Researcher: The target is a nucleotidyltransferase domain-containing protein from an Alphaproteobacteria bacterium: MHTISEPFEAARFAASVVRRHIPDPSYKVFLFGSRADGSAHERSDIDIGIEGPAPVASAILAAIEDDLEEAPTLYSFDFVDFSRLPEKVRQVAQTRTSL

The starting antibody Fv, with heavy (HC) and light (LC) chains each numbered sequentially, is: VH: EVQLVESGGGLVQPGGSLRLSCAASGFTVSSHAMHWVRQAPGKGLEWVGALRANGITLYNSNLKSRFTISRDTSKNTVYLQMNSLRAEDTAVYYCARRRRSDSHTYIEYWGQGTLVTVSS VL: DIQMTQSPSSLSASVGDRVTITCRASESILYKLSWYQQKPGKAPKLLIYNVDTLQSGVPSRFSGSGSGTDFTLTISSLQPEDFATYYCKQKRSGIWTFGQGTKVEIK

Computed backbone of the complex, before any changes:
Amino acid sequence: MHTISEPFEAARFAASVVRRHIPDPSYKVFLFGSRADGSAHERSDIDIGIEGPAPVASAILAAIEDDLEEAPTLYSFDFVDFSRLPEKVRQVAQTRTSL
Amino acid sequence: EVQLVESGGGLVQPGGSLRLSCAASGFTVSSHAMHWVRQAPGKGLEWVGALRANGITLYNSNLKSRFTISRDTSKNTVYLQMNSLRAEDTAVYYCARRRRSDSHTYIEYWGQGTLVTVSS
Amino acid sequence: DIQMTQSPSSLSASVGDRVTITCRASESILYKLSWYQQKPGKAPKLLIYNVDTLQSGVPSRFSGSGSGTDFTLTISSLQPEDFATYYCKQKRSGIWTFGQGTKVEIK
């Protein structure tokens, strides 16, 4: 069993999981939070965001979250659909790394 | 059909230890995050912890020094080892799993619970 | 840790009443909020996830709303099978935290 130990490699794996469910390129997949702004600790979560023209259906979001919980990595993921958030709340994730 | 069956509950004295089992059928326990949740008589639900597919454990911070979650994949069973038991650990203990949502339907699976009574 | 506070702790209502239960998180949990129903002697049953999405088989008289820290479960016309205890749960970052519960009793 291969375990992903590098945080950015884990983030890219998470993005691939997201893309299996949401292949539409109008949705952008990105790293945000402490891993994007450089304040992360070794055990910090990996914050994965998606944003596009419309909110993602809840069942699809749940399927992605379930698949991320099965990922072969030591990290926890916090997966967020920014398209579901009010504009004011979206602004708090200003530092993003495209995935 | 997914089923979860808890067992191993019973009467135990304070300071004692007990291991609960959650026997699973219809899926492989190592492929899903498995959760333990407890409920003291007449009280609300309290998350105990989880064992993820990748083997990482997460615990309620108030319990983590005394409780350990593990699994035996050959028996398709998840365990909750409880040590240094106290009266406040008296509860029904449930195991739970989230269903993989591969459709527009989302279902959680919960066992029936097993009662642990910690009493002199 | 995130704390979840429900209000009220209990309520009495009649069949046909509109019932509203609130849940407040100690910090933002965005939309990662679920509601559960539990009847005596039974395991909890998921009603609503992601604030407002009904689980399959849950009647349309149940609805959820809110965002950030403040959330509401509403039963538009209470039925006899709805007398139960209701819990909110947050699951941000893989950790589950339940509210203390709201018991809905027949008047």

Modeller: All structures and outcomes here come from comparing computed predictions, not from measurements.

Researcher: What does the first round, HC S31->K + LC S93->H, do?

Modeller: Predicted binding is about the same, so the starting Fv remains the working design. In CDR-L3, histidine trades serine's hydrogen bond to target D45 for packing against D78. Position 31 in CDR-H1 only grazes target E70 with either side chain.

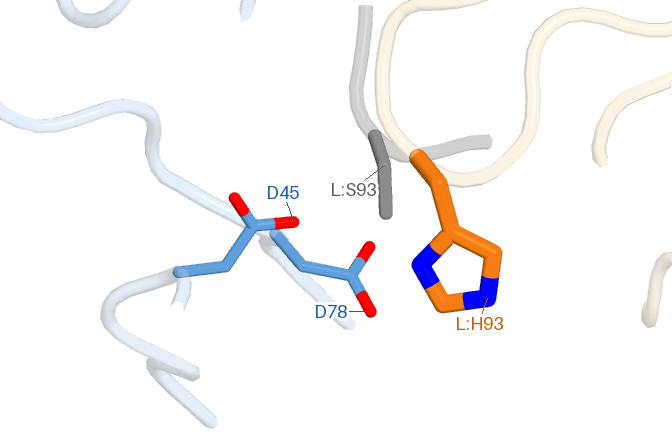
LC S93->H beside target D45 and D78, with the old side chain gray, the new one orange and target residues blue. Here and below, any dashes link polar atoms that lie close in one sampled model; the description keeps to bonds found in a majority of the models.

Researcher: And HC N54->T + LC L30->F?

Modeller: This is expected to be a stronger binder, and it becomes the working design. In CDR-L1, phenylalanine keeps leucine's contacts with target V80 and L85 and also reaches F82 and V92. The larger ring probably fills this hydrophobic patch better, though its effect isn't isolated. In CDR-H2, threonine gives up asparagine's hydrogen bond to the target T73 backbone.

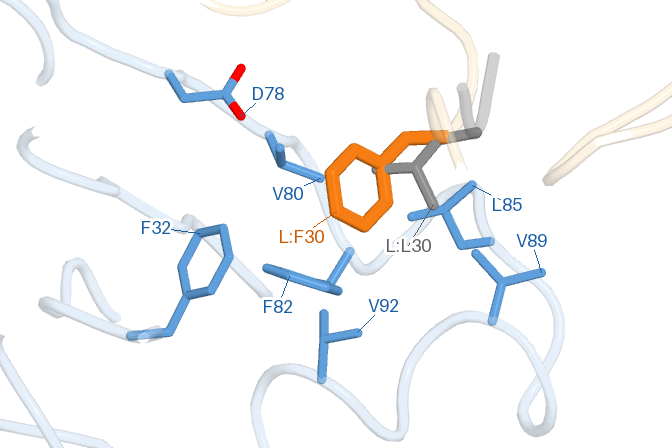
LC L30->F with target V80, F82, L85 and V92.

Researcher: How about HC L58->F + HC Y106->K?

Modeller: No real change is predicted, so neither is kept. Phenylalanine in CDR-H2 rests against target S76, which leucine only brushed, while position 106 in CDR-H3 loses its faint contact with target A62. Nearby salt bridges form and break, with no apparent net benefit.

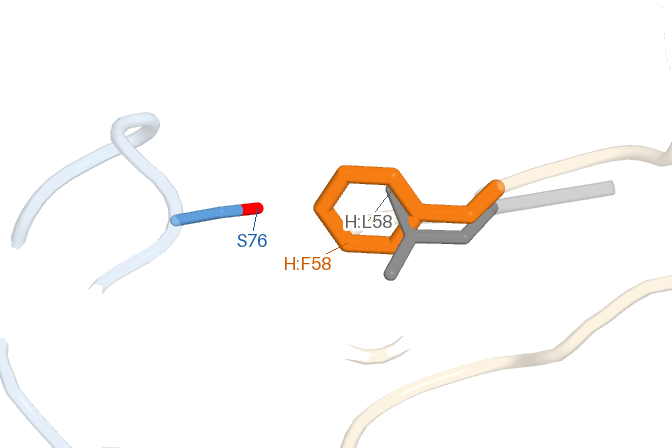
HC L58->F with target S76.

Researcher: What happens with LC Y31->F + LC R92->Q?

Modeller: We expect a much weaker binder and keep the working design. Tyrosine in CDR-L1 lies against target L61, V80, D81, R84 and L85 and hydrogen-bonds to the D81 backbone. Phenylalanine retains only R84, suggesting that the hydroxyl holds the ring in place. In CDR-L3, neutral glutamine touches target D78 but cannot replace arginine's salt bridge. Either loss could matter.

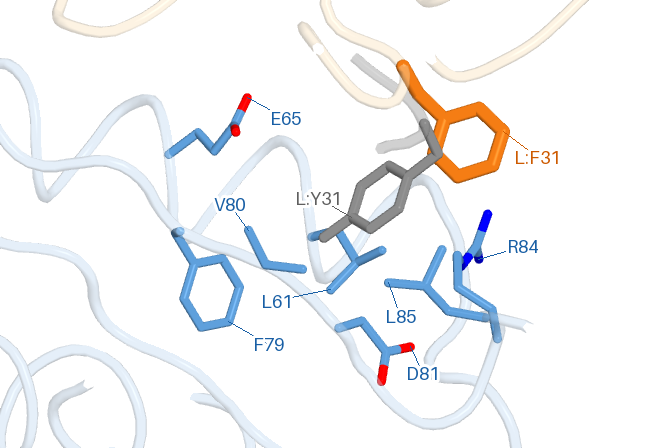
LC Y31->F with target L61, V80, D81, R84 and L85.

Researcher: Next is HC A53->S + HC I56->Y + HC Y106->P + LC S28->D.

Modeller: Expected binding stays level, and none is adopted. Tyrosine in CDR-H2 adds target T73 to isoleucine's contact with L74, and proline settles against target A62. HC 53 and LC 28 stay at the fringe, while LC F30 slips off target V92.

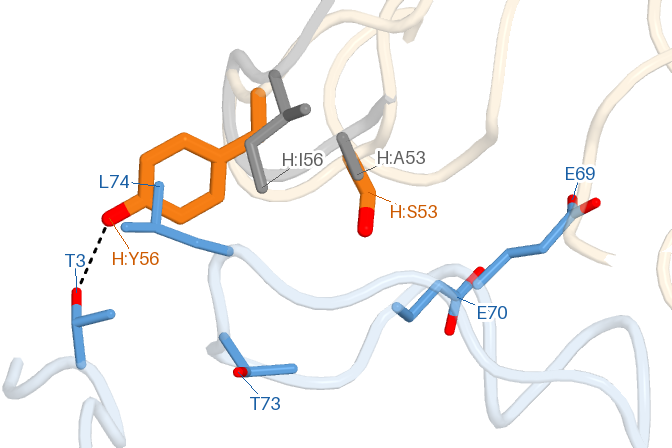
HC I56->Y + HC A53->S with target E69, E70, T73 and L74.

Researcher: What about HC A33->W + LC Y49->H?

Modeller: The pair is expected to make a stronger binder and is carried forward. Alanine in CDR-H1 hardly reaches target E69, whereas tryptophan lies against it and hydrogen-bonds to its backbone. HC R52 also gains bonds to the target backbone, and HC R98 a salt bridge to E69. The framework histidine loses tyrosine's packing on target S58, so tryptophan seems the likelier contributor.

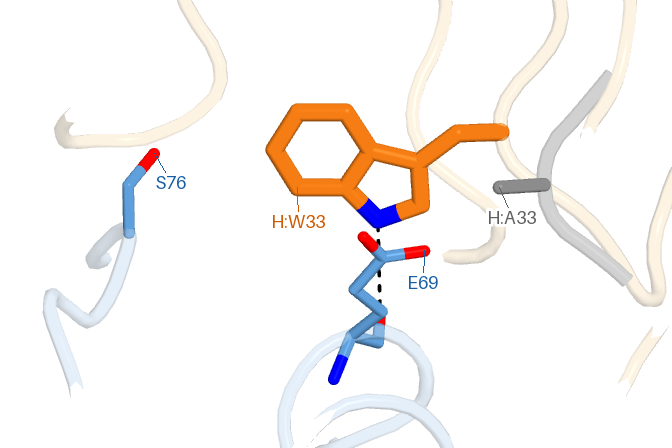
HC A33->W with target E69 and S76.

Researcher: And HC T105->G + LC K32->F?

Modeller: A weaker binder is expected, so both are dropped. Lysine in CDR-L1 forms a salt bridge with target E65 and a hydrogen bond to the F79 backbone. Phenylalanine can make neither and leans on target D78 and V80 instead, probably a poor exchange at this acidic spot. Position 105 in CDR-H3 has no lasting contact either way, though glycine could loosen the loop.

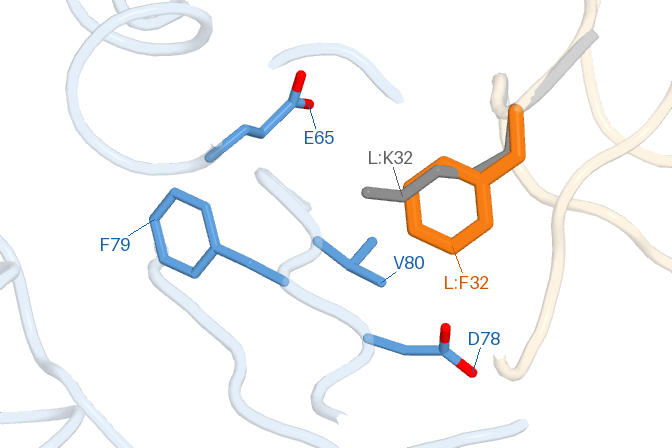
LC K32->F with target E65, D78, F79 and V80.

Researcher: How does HC T54->E + HC S101->T fare?

Modeller: It is predicted to bind about as well, and the working design stands. Glutamate hydrogen-bonds to target T3 and packs against P72, where threonine made only glancing contact. In CDR-H3, position 101 loses its backbone bond to target D66. These effects may cancel.

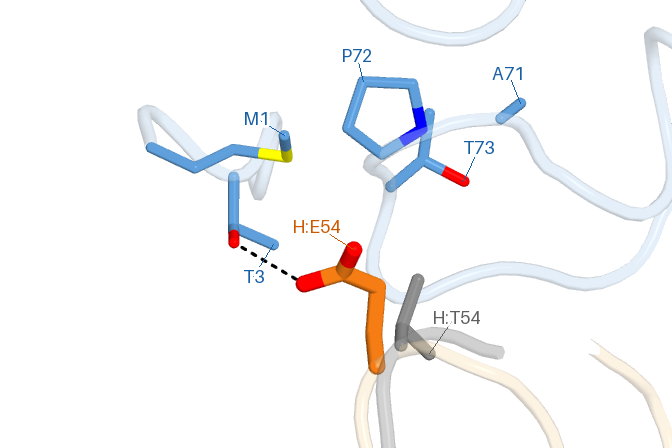
HC T54->E with target T3, P72 and T73.

Researcher: What of HC A53->P + HC Y106->P + LC V51->A + LC S93->G?

Modeller: Together they give what is expected to be a stronger binder, our new working design. Glycine gives up serine's contacts with target D45, but its backbone now bonds to S76 as well as D78, perhaps because it can approach that strand more closely. HC H104 gains a hydrogen bond to target S58. Neither proline makes lasting contact, and position 51 in CDR-L2 still only skims target R84. The prolines may stiffen their loops, but no single substitution can be credited.

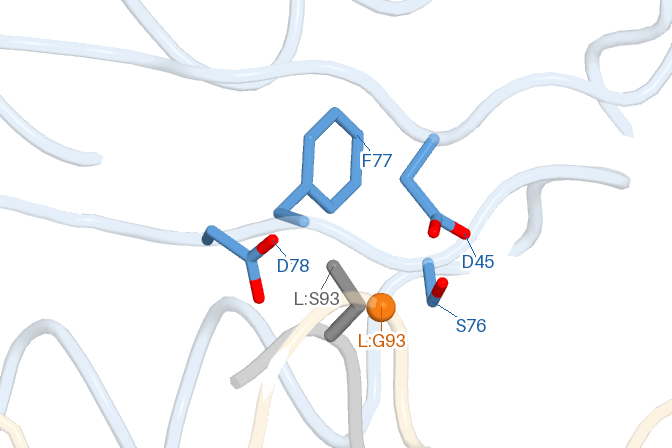
LC S93->G with target D45, S76 and D78.

Researcher: Then HC R100->W + LC Y31->M?

Modeller: That is expected to be a weaker binder and is set aside. Arginine in CDR-H3 pairs with target D67 and E70. Tryptophan spreads along the same helix and hydrogen-bonds to E69, but loses those salt bridges. Methionine keeps target R84 and L85 while losing V80 and the bond to D81. Nonpolar bulk seems not to repay the lost polar contacts.

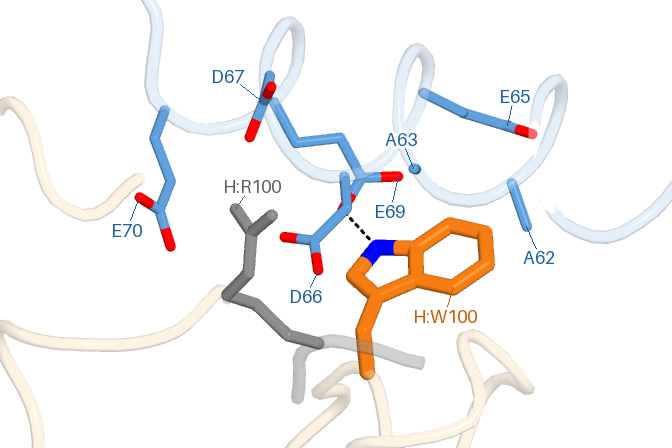
HC R100->W with target A62, E65, D66, D67, E69 and E70.

Researcher: What follows from HC S101->M + HC S103->G + LC K91->Q + LC G94->D?

Modeller: The prediction is a weaker binder, so none is retained. Methionine adds packing on target A62 and D66 but loses serine's side-chain bond to D66. In CDR-L3, glutamine forfeits the salt bridge to target E69, and aspartate adds negative charge near an acidic surface while hardly touching it. Glycine loses serine's faint contacts, and neighbouring HC H104 leaves target S58 and A59. Any of these could contribute.

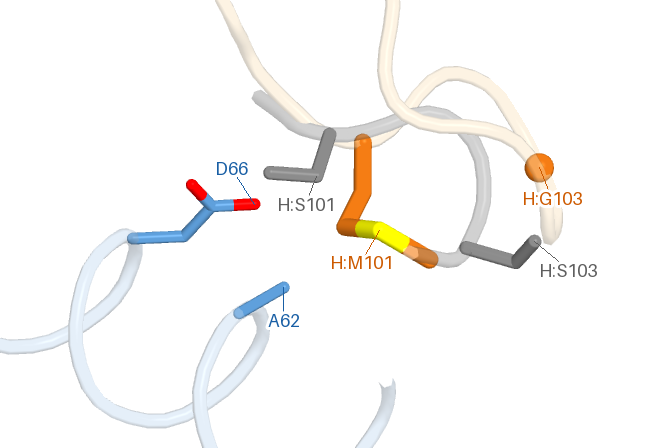
HC S101->M + HC S103->G with target A62 and D66.

Researcher: And HC R52->T + LC R92->K?

Modeller: Expect a weaker binder; the working design stays. Arginine in CDR-H2 hydrogen-bonds to the backbone of target T73, L74 and Y75, whereas the short threonine makes no stable contact. Lysine keeps the salt bridge to target D78 and adds D45 and D47, so losing HC R52 is the more plausible cause.

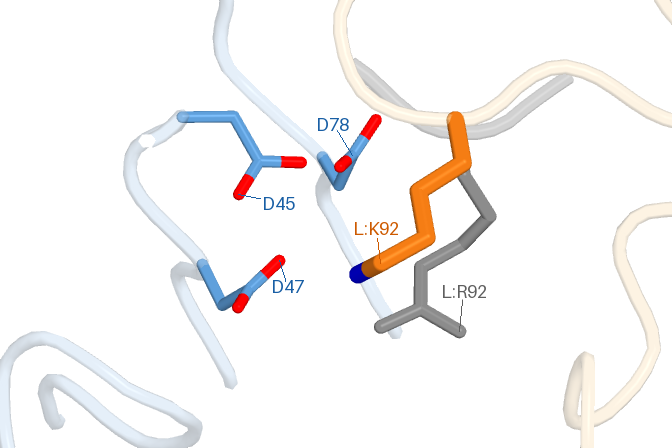
LC R92->K with target D45, D47 and D78.

Researcher: How about HC S103->G + LC S28->Y?

Modeller: This variant is expected to be a weaker binder and isn't kept. Tyrosine in CDR-L1 touches target V92, just as serine does. With glycine at 103, HC H104 again loses target S58 and A59, hinting that serine supports the loop's shape. LC R92 also loses its bridge to target D78, which the contacts at the substituted positions don't explain.

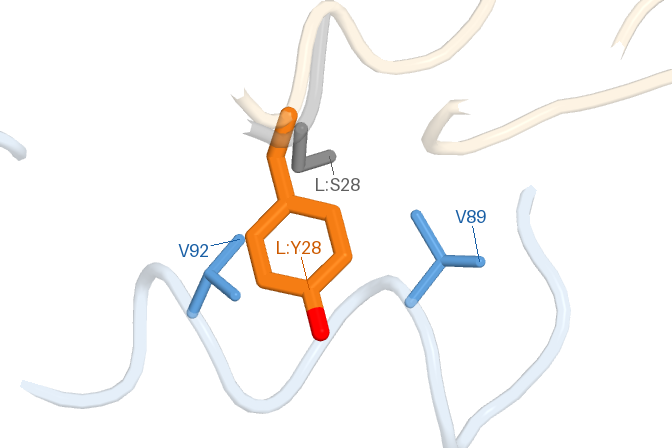
LC S28->Y with target V89 and V92.

Researcher: What does HC R98->F + LC Y31->K give?

Modeller: A far weaker binder is expected, and it is discarded. The complex cannot be modelled reliably, so the new contacts are unknown. The substitutions remove the CDR-H3 arginine that pairs with target E69 and the tyrosine that bonds to target D81. Lysine might also be repelled by target R84.

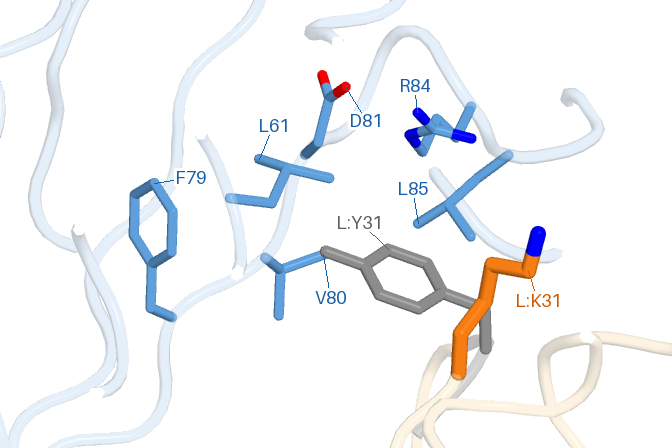
LC Y31->K with target V80, D81, R84 and L85.

Researcher: And LC R92->Q + LC G93->L?

Modeller: We expect a weaker binder and take neither. Glutamine loses the salt bridge to target D78. Leucine touches target D45, but glycine's backbone bonds to S76 and D78 disappear, so CDR-L3 appears to lose its hold on that strand.

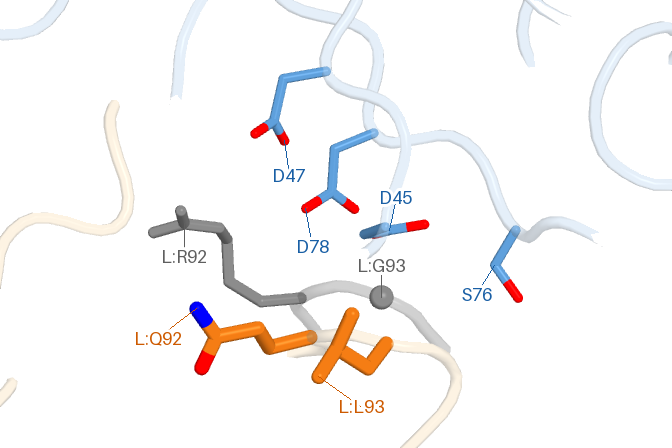
LC G93->L + LC R92->Q with target D45, S76 and D78.

Researcher: Which design is best overall?

Modeller: The one from round nine, expected to be a much stronger binder than the start, with a confidently modelled interface. It carries HC A33->W + HC A53->P + HC N54->T + HC Y106->P + LC L30->F + LC Y49->H + LC V51->A + LC S93->G.

Its sequences are: VH: EVQLVESGGGLVQPGGSLRLSCAASGFTVSSHWMHWVRQAPGKGLEWVGALRPTGITLYNSNLKSRFTISRDTSKNTVYLQMNSLRAEDTAVYYCARRRRSDSHTPIEYWGQGTLVTVSS VL: DIQMTQSPSSLSASVGDRVTITCRASESIFYKLSWYQQKPGKAPKLLIHNADTLQSGVPSRFSGSGSGTDFTLTISSLQPEDFATYYCKQKRGGIWTFGQGTKVEIK

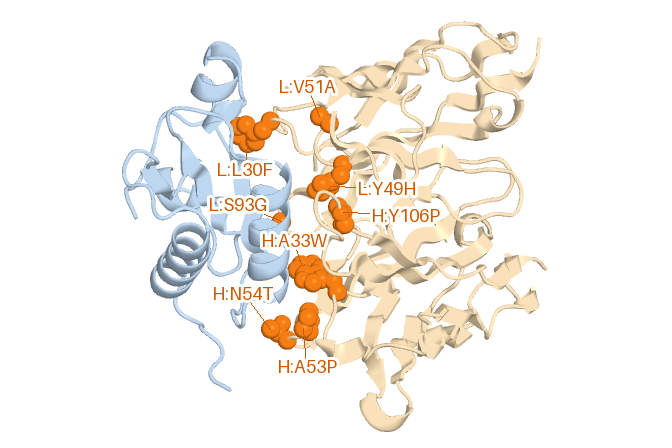
The whole final complex, with the target pale blue, the binder pale orange and side chains that differ from the start as orange spheres.

Researcher: What does this target want from a binder?

Modeller: The predictions favor positive charge facing its acidic residues: HC R98 and LC K91 at target E69, HC R100 at D67 and E70, LC K32 at E65, and LC R92 at D78. They favor an aromatic ring at LC 30 for the hydrophobic patch around target V80, F82, L85 and V92. They also favor side chains that both pack and hydrogen-bond to the target backbone: LC Y31, HC W33 and HC R52. Glycine at LC 93 appears to suit the strand at target S76 and D78.

Since substitutions came in groups, individual roles remain inferences. The predictions argue against replacing LC Y31, shortening HC R52, putting glycine at HC 103, or trading salt bridges for neutral or hydrophobic side chains.